# Editing a nanobody against a putative DNA glycosylase

The target is a putative 3-methyladenine DNA glycosylase from Sphingobacteriaceae.

Target sequence: MLDQLEHAKLPDGFYLREDVLLIARELLGKKLCTDVDGLFSSGIIVEVEAYMGPEDRGSHAYNNKRTNRNEVMYARGGVVYMYICYGIHDMLNIVTGAEGSSHAILIRALQPADGIPIMQSRRGITDLKKLCKGPGALAKAMGLVKLHNGISLQSDKIWIEENKDVSPENVVETARVGMNFEGIYKSIPWRFYIKGNPYISKK

Starting nanobody, numbered sequentially along its chain: QLQLVESGGGLVQAGGSMRLSCAASGSIINSMMGWHRQAPGKQRELVAAILDGKAYYDDSVKGRFTISRDNTKNTVYLQMNSLKVEDTAVYYCARLGYSFSNKKYWGQGTQVTVSS

Folding the sequences together gives this model.
């Protein structure tokens, strides 16, 4: 019974909750799964960042910006938002909240779990600590590309499963990476990672 | 449904103090709450935020403003000291993470006017 619950796909209602910070913390320790071209792979989520829509200067949706690129952010929660950073890095985001909220959670690092040889082949490296260390690295390891933009997390291609819970005392809360502007959103602690975990992208 | 009502605004001399209150109709224990302000002709900006007793401030108010909350009264406070004319604005209490267009998570606003 408990083992089956630990591998259960997170239900749609998990992503529809209004508190993006709570969802981000709860994603830590969950298992991100992909089945791309019949090749299954998975990783434990160890580092995330939360983005809070139009008021968040760090968000693509800041000041109600709505473009073809970020349109998926405004969807009903429970879908992925994929975008390309610096022309070469696919970035995986989880859309949360009610339609129009434009809340999102960036997945920043995974601990490799199932399908490690598949991830090594996709990345062209063997070092386990480098496979999924950083948003671009994990997207490539998991076989995710921008064509997956908008896919439901209830799909058979991309989903997140229950796994081990992470106790609050083992979660580090700190500033998000790469906030090159001034104000409270530069330093607000909306990056969460598992304390002491060797697979995180940055301390 | 959460309802937020601000009070405590008004006219104050530069160098003075003022305390704003935000009464919530339901529990705010697990919510990140904040105070935004909007001066005429300027964008609305977050000036203070609080979660789990930990407070965050914009550099323009750090050391002068204090955000706090009383979870038993479901109320958030903004104590403003050493007020400057530049602090003149409409101040809004909000549950963070919701746009101003989604008004149910925002108060109606209270005017603070700092005279020289």
């Amino acid at each position: 019974m408990l083992d089956q619950l630990e591998h259960a796909k997170l239900p749609d209602g998990f992503y529809l909750r209004e508190d993006v910070l709570l969802i981000a913390r709860e994603l830590l320790g969950k298992k991100l799964c992909t089945d791309v071209d019949g090749l299954f792979s998975s990783g434990i989520i160890v580092e995330v960042e939360a983005y809070m829509g139009p008021e968040d200067r760090g968000s693509h949706a800041y000041n109600n910006k709505r473009t073809n690129r970020n349109e998926v952010m405004y969807a009903r929660g429970g879908v992925v938002y994929m975008y390309i950073c610096y022309g070469i890095h696919d970035m995986l985001n989880i859309v949360t909240g009610a339609e129009g909220s434009s809340h999102a959670i960036l997945i920043r690092a995974l601990q490799p779990a199932d399908g490690i040889p598949i991830m090594q082949s996709r990345r062209g490296i063997t070092d386990l600590k480098k496979l999924c260390k950083g948003p671009g690295a994990l997207a490539k390891a998991m076989g995710l590309v921008k064509l997956h933009n908008g896919i439901s997390l209830q799909s058979d291609k991309i989903w997140i499963e229950e796994n081990k819970d992470v106790s609050p005392e083992n979660v580090v809360e700190t500033a998000r990476v790469g906030m090159n502007f001034e104000g409270i959103y530069k330093s607000i602690p909306w990056r969460f990672y598992i304390k002491g975990n060797p697979y995180i992208s940055k301390k | 449904q959460l309802q937020l009502v601000e009070s405590g605004g008004g006219l104050v001399q530069a160098g003075g103090s003022m305390r704003l209150s935000c009464a919530a109709s339901g529990s705010i224990i697990n919510s990140m709450m904040g105070w935004h302000r909007q001066a005429p002709g300027k964008q609305r900006e977050l000036v203070a935020a609080i979660l789990d007793g930990k407070a965050y401030y914009d550099d323009s108010v750090k050391g002068r403003f204090t955000i706090s909350r009383d979870n038993t009264k479901n109320t958030v406070y903004l104590q403003m000291n050493s007020l400057k004319v530049e602090d003149t604005a409409v101040y809004y209490c909000a549950r963070l993470g919701y746009s101003f267009s989604n008004k149910k998570y925002w108060g109606q606003g209270t005017q603070v006017t700092v005279s020289s």

All structures and binding outcomes here are computed predictions, not measurements.

## Design 1: Tyr105His

In the binder's CDR3, Tyr105 rests against target Glu18 and hydrogen-bonds to it. With histidine there, the design ranks higher and becomes the template for further edits.

His105 keeps the hydrogen bond while the binder shifts. Binder Met32 reaches target Pro189 and binder Tyr98 reaches target Asp19, although some polar contacts disappear, including the salt bridge from binder Arg95 to Glu18. The gain may come from the new seating as a whole.

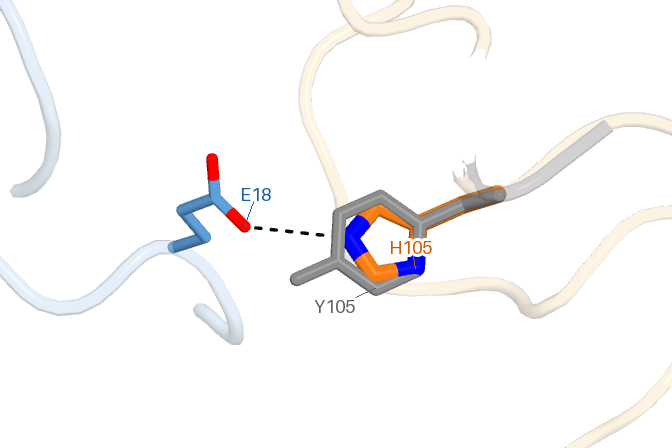
Tyr105His beside target Glu18, with the old binder laid onto the new pose (old side chain gray, new orange, target residues blue). Here and below, any dashes link polar atoms that lie close in one sampled model; the description keeps to bonds found in a majority of the models.

## Design 2: Gly97Lys and Asn102Tyr

Binder Gly97 shares a backbone hydrogen bond with target Val20, and binder Asn102 hydrogen-bonds to target Glu18. Replacing both ranks far lower.

No reliable binding pose emerges. Lysine may crowd the closely paired backbones, but the edits are not separated here.

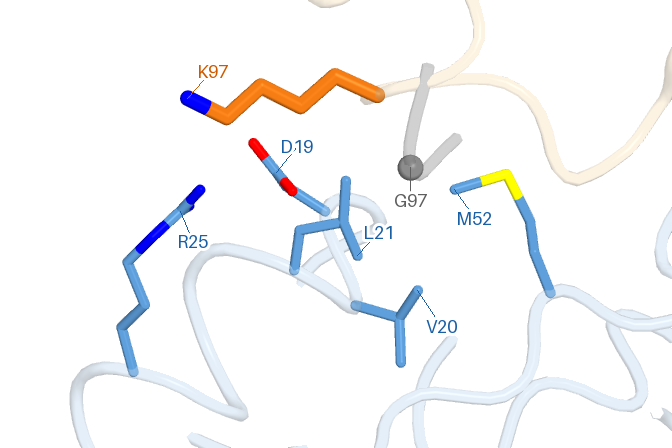
Gly97Lys near target Asp19, Val20 and Leu21.

## Design 3: Met32Val

Met32, in CDR1, lies against target Ile188 and Pro189. The valine version is expected to be a much weaker binder.

Its placement is uncertain. Short, branched valine probably cannot reach across this hydrophobic patch as flexible methionine does.

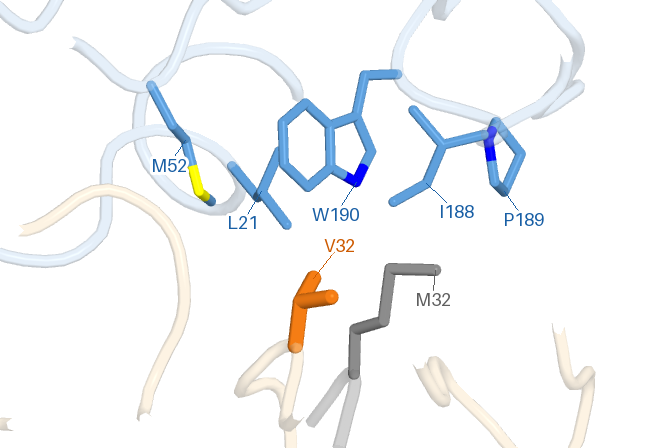
Met32Val with target Leu21, Ile188, Pro189 and Trp190.

## Design 4: Asn102Leu

Leucine replaces the CDR3 asparagine that hydrogen-bonds to target Glu18. The design ranks higher and is the new template.

Leu102 makes no lasting target contact. Elsewhere, binder His36 gains a hydrogen bond to target Glu55, while binder Ser99 and Phe100 meet target Ser101 and Met52, respectively. The benefit seems indirect, perhaps through a resettled loop.

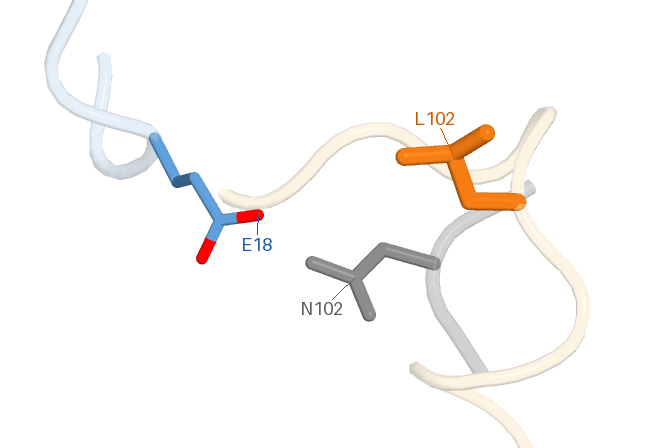
Asn102Leu beside target Glu18.

## Design 5: Asp58Glu and Tyr98Phe

Asp58, in CDR2, only grazes target Gly183 and Ile184, while Tyr98, in CDR3, leans on target Glu18 and Asp19. Together the edits give a predicted stronger binder, and both are kept.

Glu58 lies against Ile184 and hydrogen-bonds to its backbone, plausibly thanks to its extra carbon. Phe98 keeps tyrosine's partners, suggesting that the hydroxyl is dispensable, while binder Ser99 loosens from target Ser101. Neither edit can be credited alone.

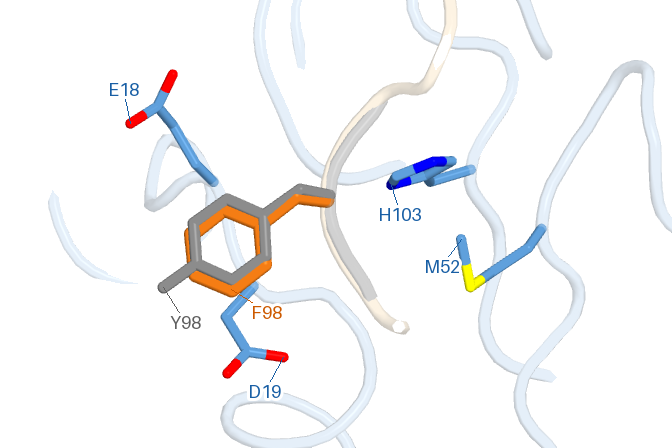
Tyr98Phe with target Glu18, Asp19, Met52 and His103.

## Design 6: Met32Val, Phe98Ser and Ser99Tyr

Binder Met32 now touches target Ile188, Pro189 and Trp190. Binder Phe98 covers target Glu18 and Asp19, and its neighbor Ser99 brushes target Glu18, Ser101 and His103. This combination ranks far below the template.

The complex cannot be modelled with confidence. Met32Val was already harmful alone, and losing the ring at 98 may add to the damage.

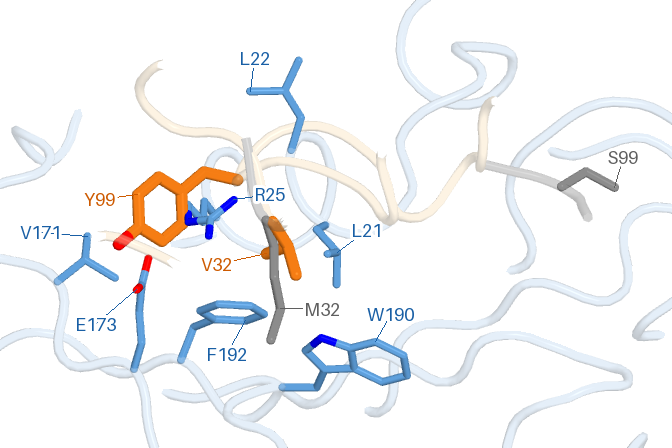
Met32Val and Ser99Tyr laid onto the template's pose, with target Leu21, Arg25, Glu173 and Trp190.

## Design 7: Tyr56Leu and Glu58Tyr

In CDR2, Tyr56 spans target Ile184, Ser187, Ile188 and Pro189, and binder Glu58 bonds to the Ile184 backbone. Much weaker binding is expected after these edits.

No dependable pose is found. Leucine lacks the broad ring and tyrosine lacks the carboxylate, so either could loosen the hold on this stretch.

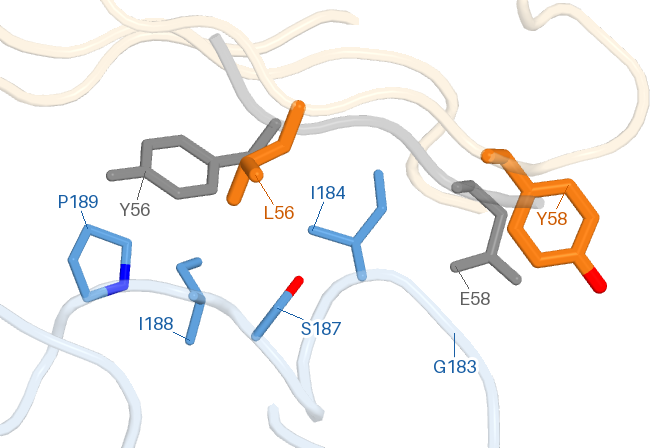
Tyr56Leu and Glu58Tyr near target Ile184, Ser187, Ile188 and Pro189.

## Design 8: Gly97Leu, Phe98Met and Ser99Arg

These CDR3 edits replace the glycine bonded to target Val20, the ring on target Glu18 and Asp19, and the serine skimming target Ser101. The result ranks far lower.

With its pose unresolved, the cause is unclear, though bulk at 97 is again a suspect.

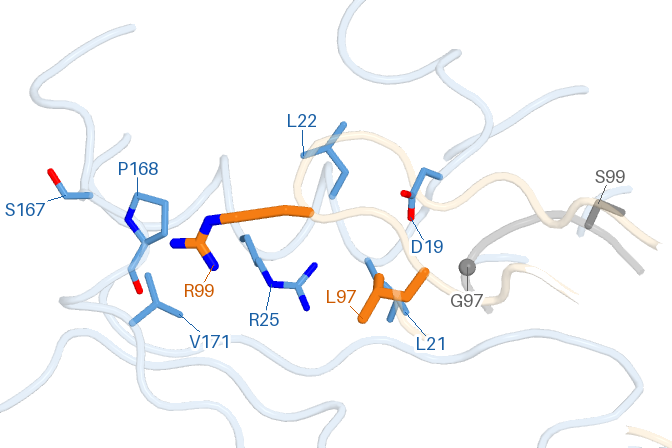
Gly97Leu and Ser99Arg laid onto the template's pose, with target Asp19, Leu21, Leu22 and Arg25.

## Design 9: Met32Phe and His105Tyr

Phenylalanine replaces the methionine on target Ile188, Pro189 and Trp190, and the histidine bonded to target Glu18 reverts to tyrosine. The prediction is a much weaker binder.

Yet Phe32 keeps those partners and adds target Leu21, Tyr105 bonds to and rests on Glu18, and binder Leu102 also meets Glu18. These contacts do not explain the drop. The reversion undoes a favorable edit, and a rigid ring at 32 may fit poorly.

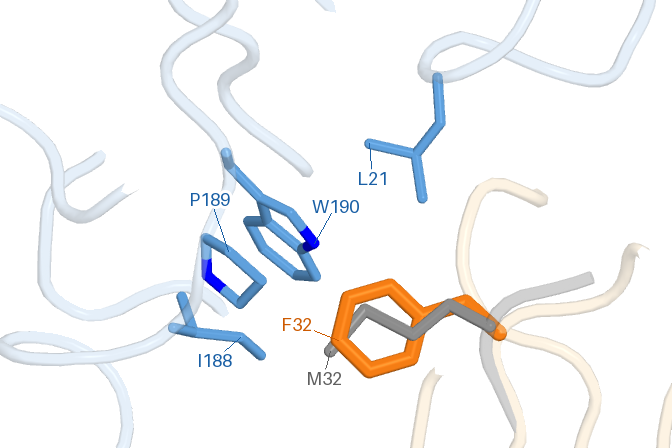
Met32Phe among target Leu21, Ile188, Pro189 and Trp190.

## Design 10: Leu96Gly

Leu96, in CDR3, sits against target Trp190. Glycine in its place ranks far lower.

The binder has no convincing placement. Removing the side chain likely costs both hydrophobic contact and loop rigidity.

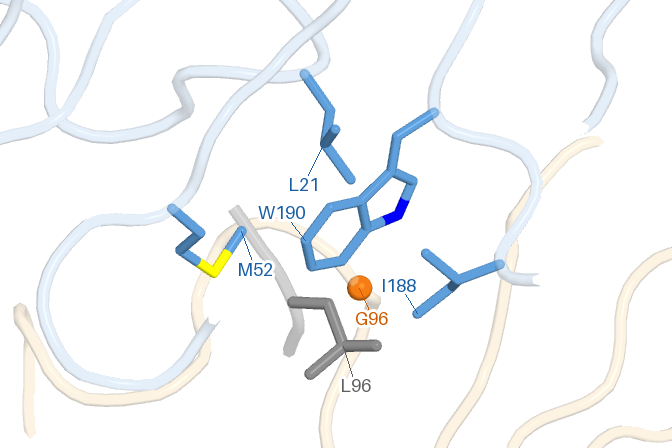
Leu96Gly with target Leu21, Met52, Ile188 and Trp190.

## Design 11: Ser99Lys

Binder Ser99, in light contact with target Glu18, Ser101 and His103, becomes lysine. This design is expected to bind far more weakly.

Lys99 merely brushes target Asp19, and binder Leu96 loses target Trp190. The long, positive side chain may displace the loop from that hydrophobic contact.

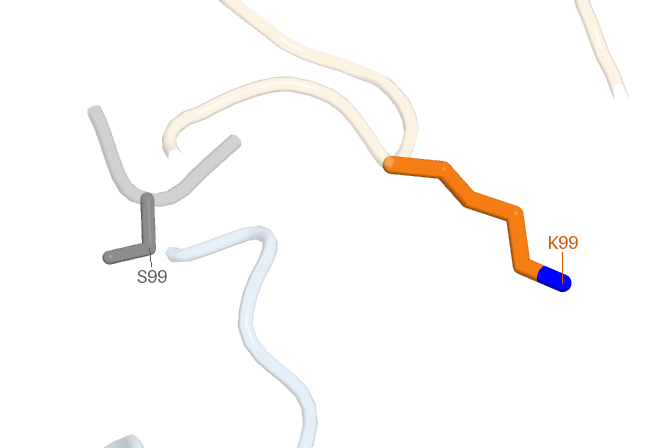
Ser99Lys, with the old binder laid onto the new pose and no target residue close enough to draw.

## Design 12: Tyr56Ile

Isoleucine replaces the CDR2 ring lying across target Ile184, Ser187, Ile188 and Pro189. It ranks much lower than the template.

Ile56 reaches only Ile184 and Ile188, and binder Glu58 no longer nestles against Ile184. A new contact between binder Leu51 and target Glu173 does not compensate. Hydrophobicity alone seems insufficient without tyrosine's breadth.

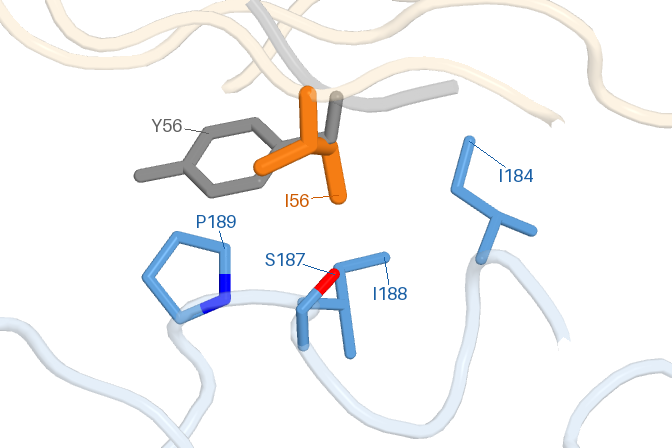
Tyr56Ile with target Ile184, Ser187, Ile188 and Pro189.

## Design 13: Ser99Gln

The binder serine that skims target Glu18, Ser101 and His103 now becomes glutamine. The ranking is essentially unchanged, and the template keeps serine.

Gln99 touches and hydrogen-bonds to Ser101. That bond may only repay the cost of shedding water and ordering a longer side chain.

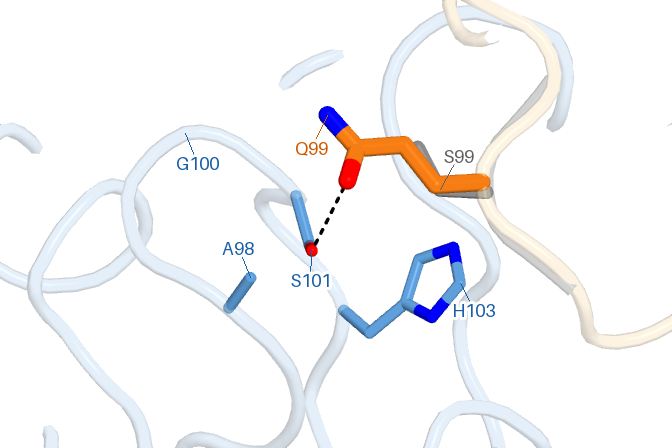
Ser99Gln near target Ser101 and His103.

## Design 14: Gly97Lys

Binder Gly97, paired backbone to backbone with target Val20, changes to lysine alone. A far weaker binder is predicted.

Again no trustworthy pose appears, so this edit could account for design 2 by itself. The close approach probably needs glycine's small size or backbone freedom.

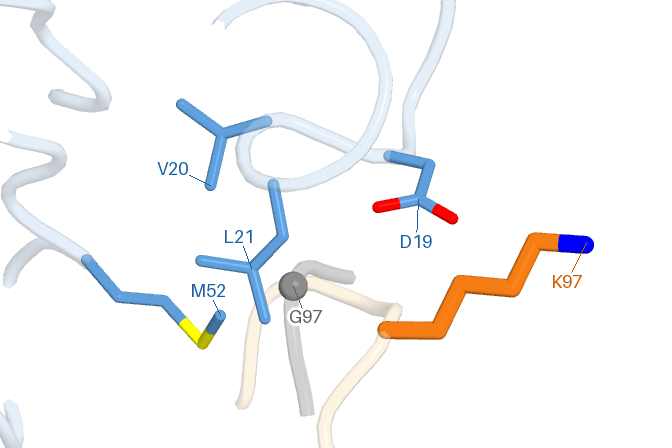
Gly97Lys with target Asp19, Val20, Leu21 and Met52.

## Design 15: Leu51Lys, Phe100His and Leu102Asn

Leu51, in CDR2, grazes target Glu173 and Pro189. In CDR3, Phe100 rests on target Met52 and Glu55, and binder Leu102 hardly reaches target Glu18. The edited design ranks higher, and all three edits are kept.

Lys51 forms a salt bridge with Glu173, despite the nearby positive charge of target Arg25. His100 preserves the ring contacts and adds a hydrogen bond to Glu55. Asn102 stays peripheral, and binder Tyr56 loses target Ile188. The new polar pairings may explain the gain, but none is isolated, and the reversion at 102 could be helpful or costly.

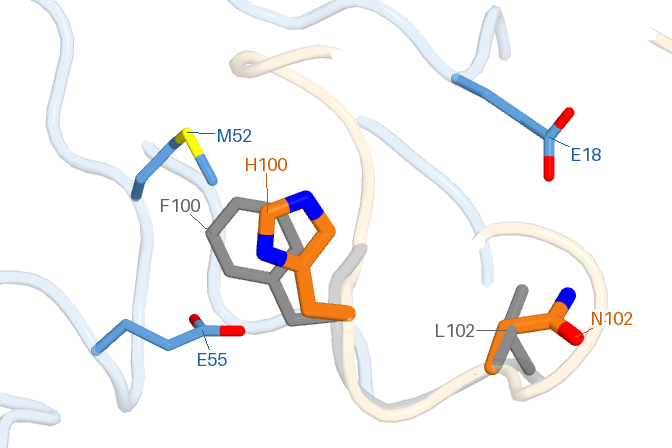
Phe100His and Leu102Asn with target Glu18, Met52 and Glu55.

## What this target wants from a binder

Design 15 is the best overall and ranks far above the start. It carries Leu51Lys, Asp58Glu, Tyr98Phe, Phe100His and Tyr105His.

Final sequence: QLQLVESGGGLVQAGGSMRLSCAASGSIINSMMGWHRQAPGKQRELVAAIKDGKAYYEDSVKGRFTISRDNTKNTVYLQMNSLKVEDTAVYYCARLGFSHSNKKHWGQGTQVTVSS

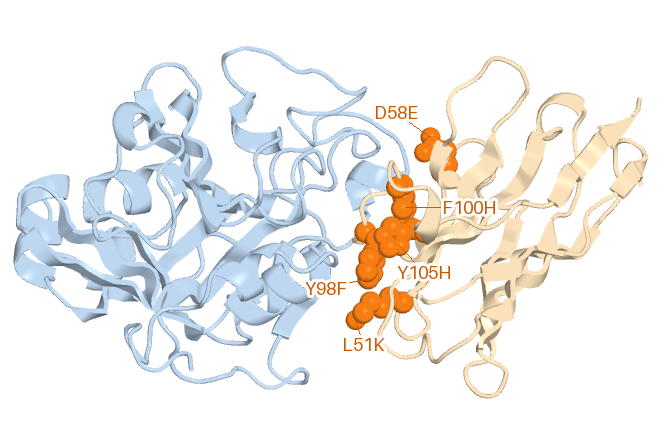
The final complex, with the target pale blue, the binder pale orange and side chains that differ from the start as orange spheres.

The predictions favor a hydrophobic hold on the target's Ile184 to Trp190 stretch, using flexible methionine at binder position 32, broad tyrosine at 56 and leucine at 96. They also favor glycine at 97 against the target's Val20 backbone, and histidine at 105 facing target Glu18.

Other preferences have support only in combination: glutamate at 58 reaching target Ile184, phenylalanine at 98 over target Glu18 and Asp19, lysine at 51 beside target Glu173, and histidine at 100 bonding to target Glu55.

The predictions argue against trimming the side chains at 32, 56 or 96, and against lysine at 97 or 99, although 99 tolerates neutral glutamine. Extra contacts alone do not ensure a higher rank.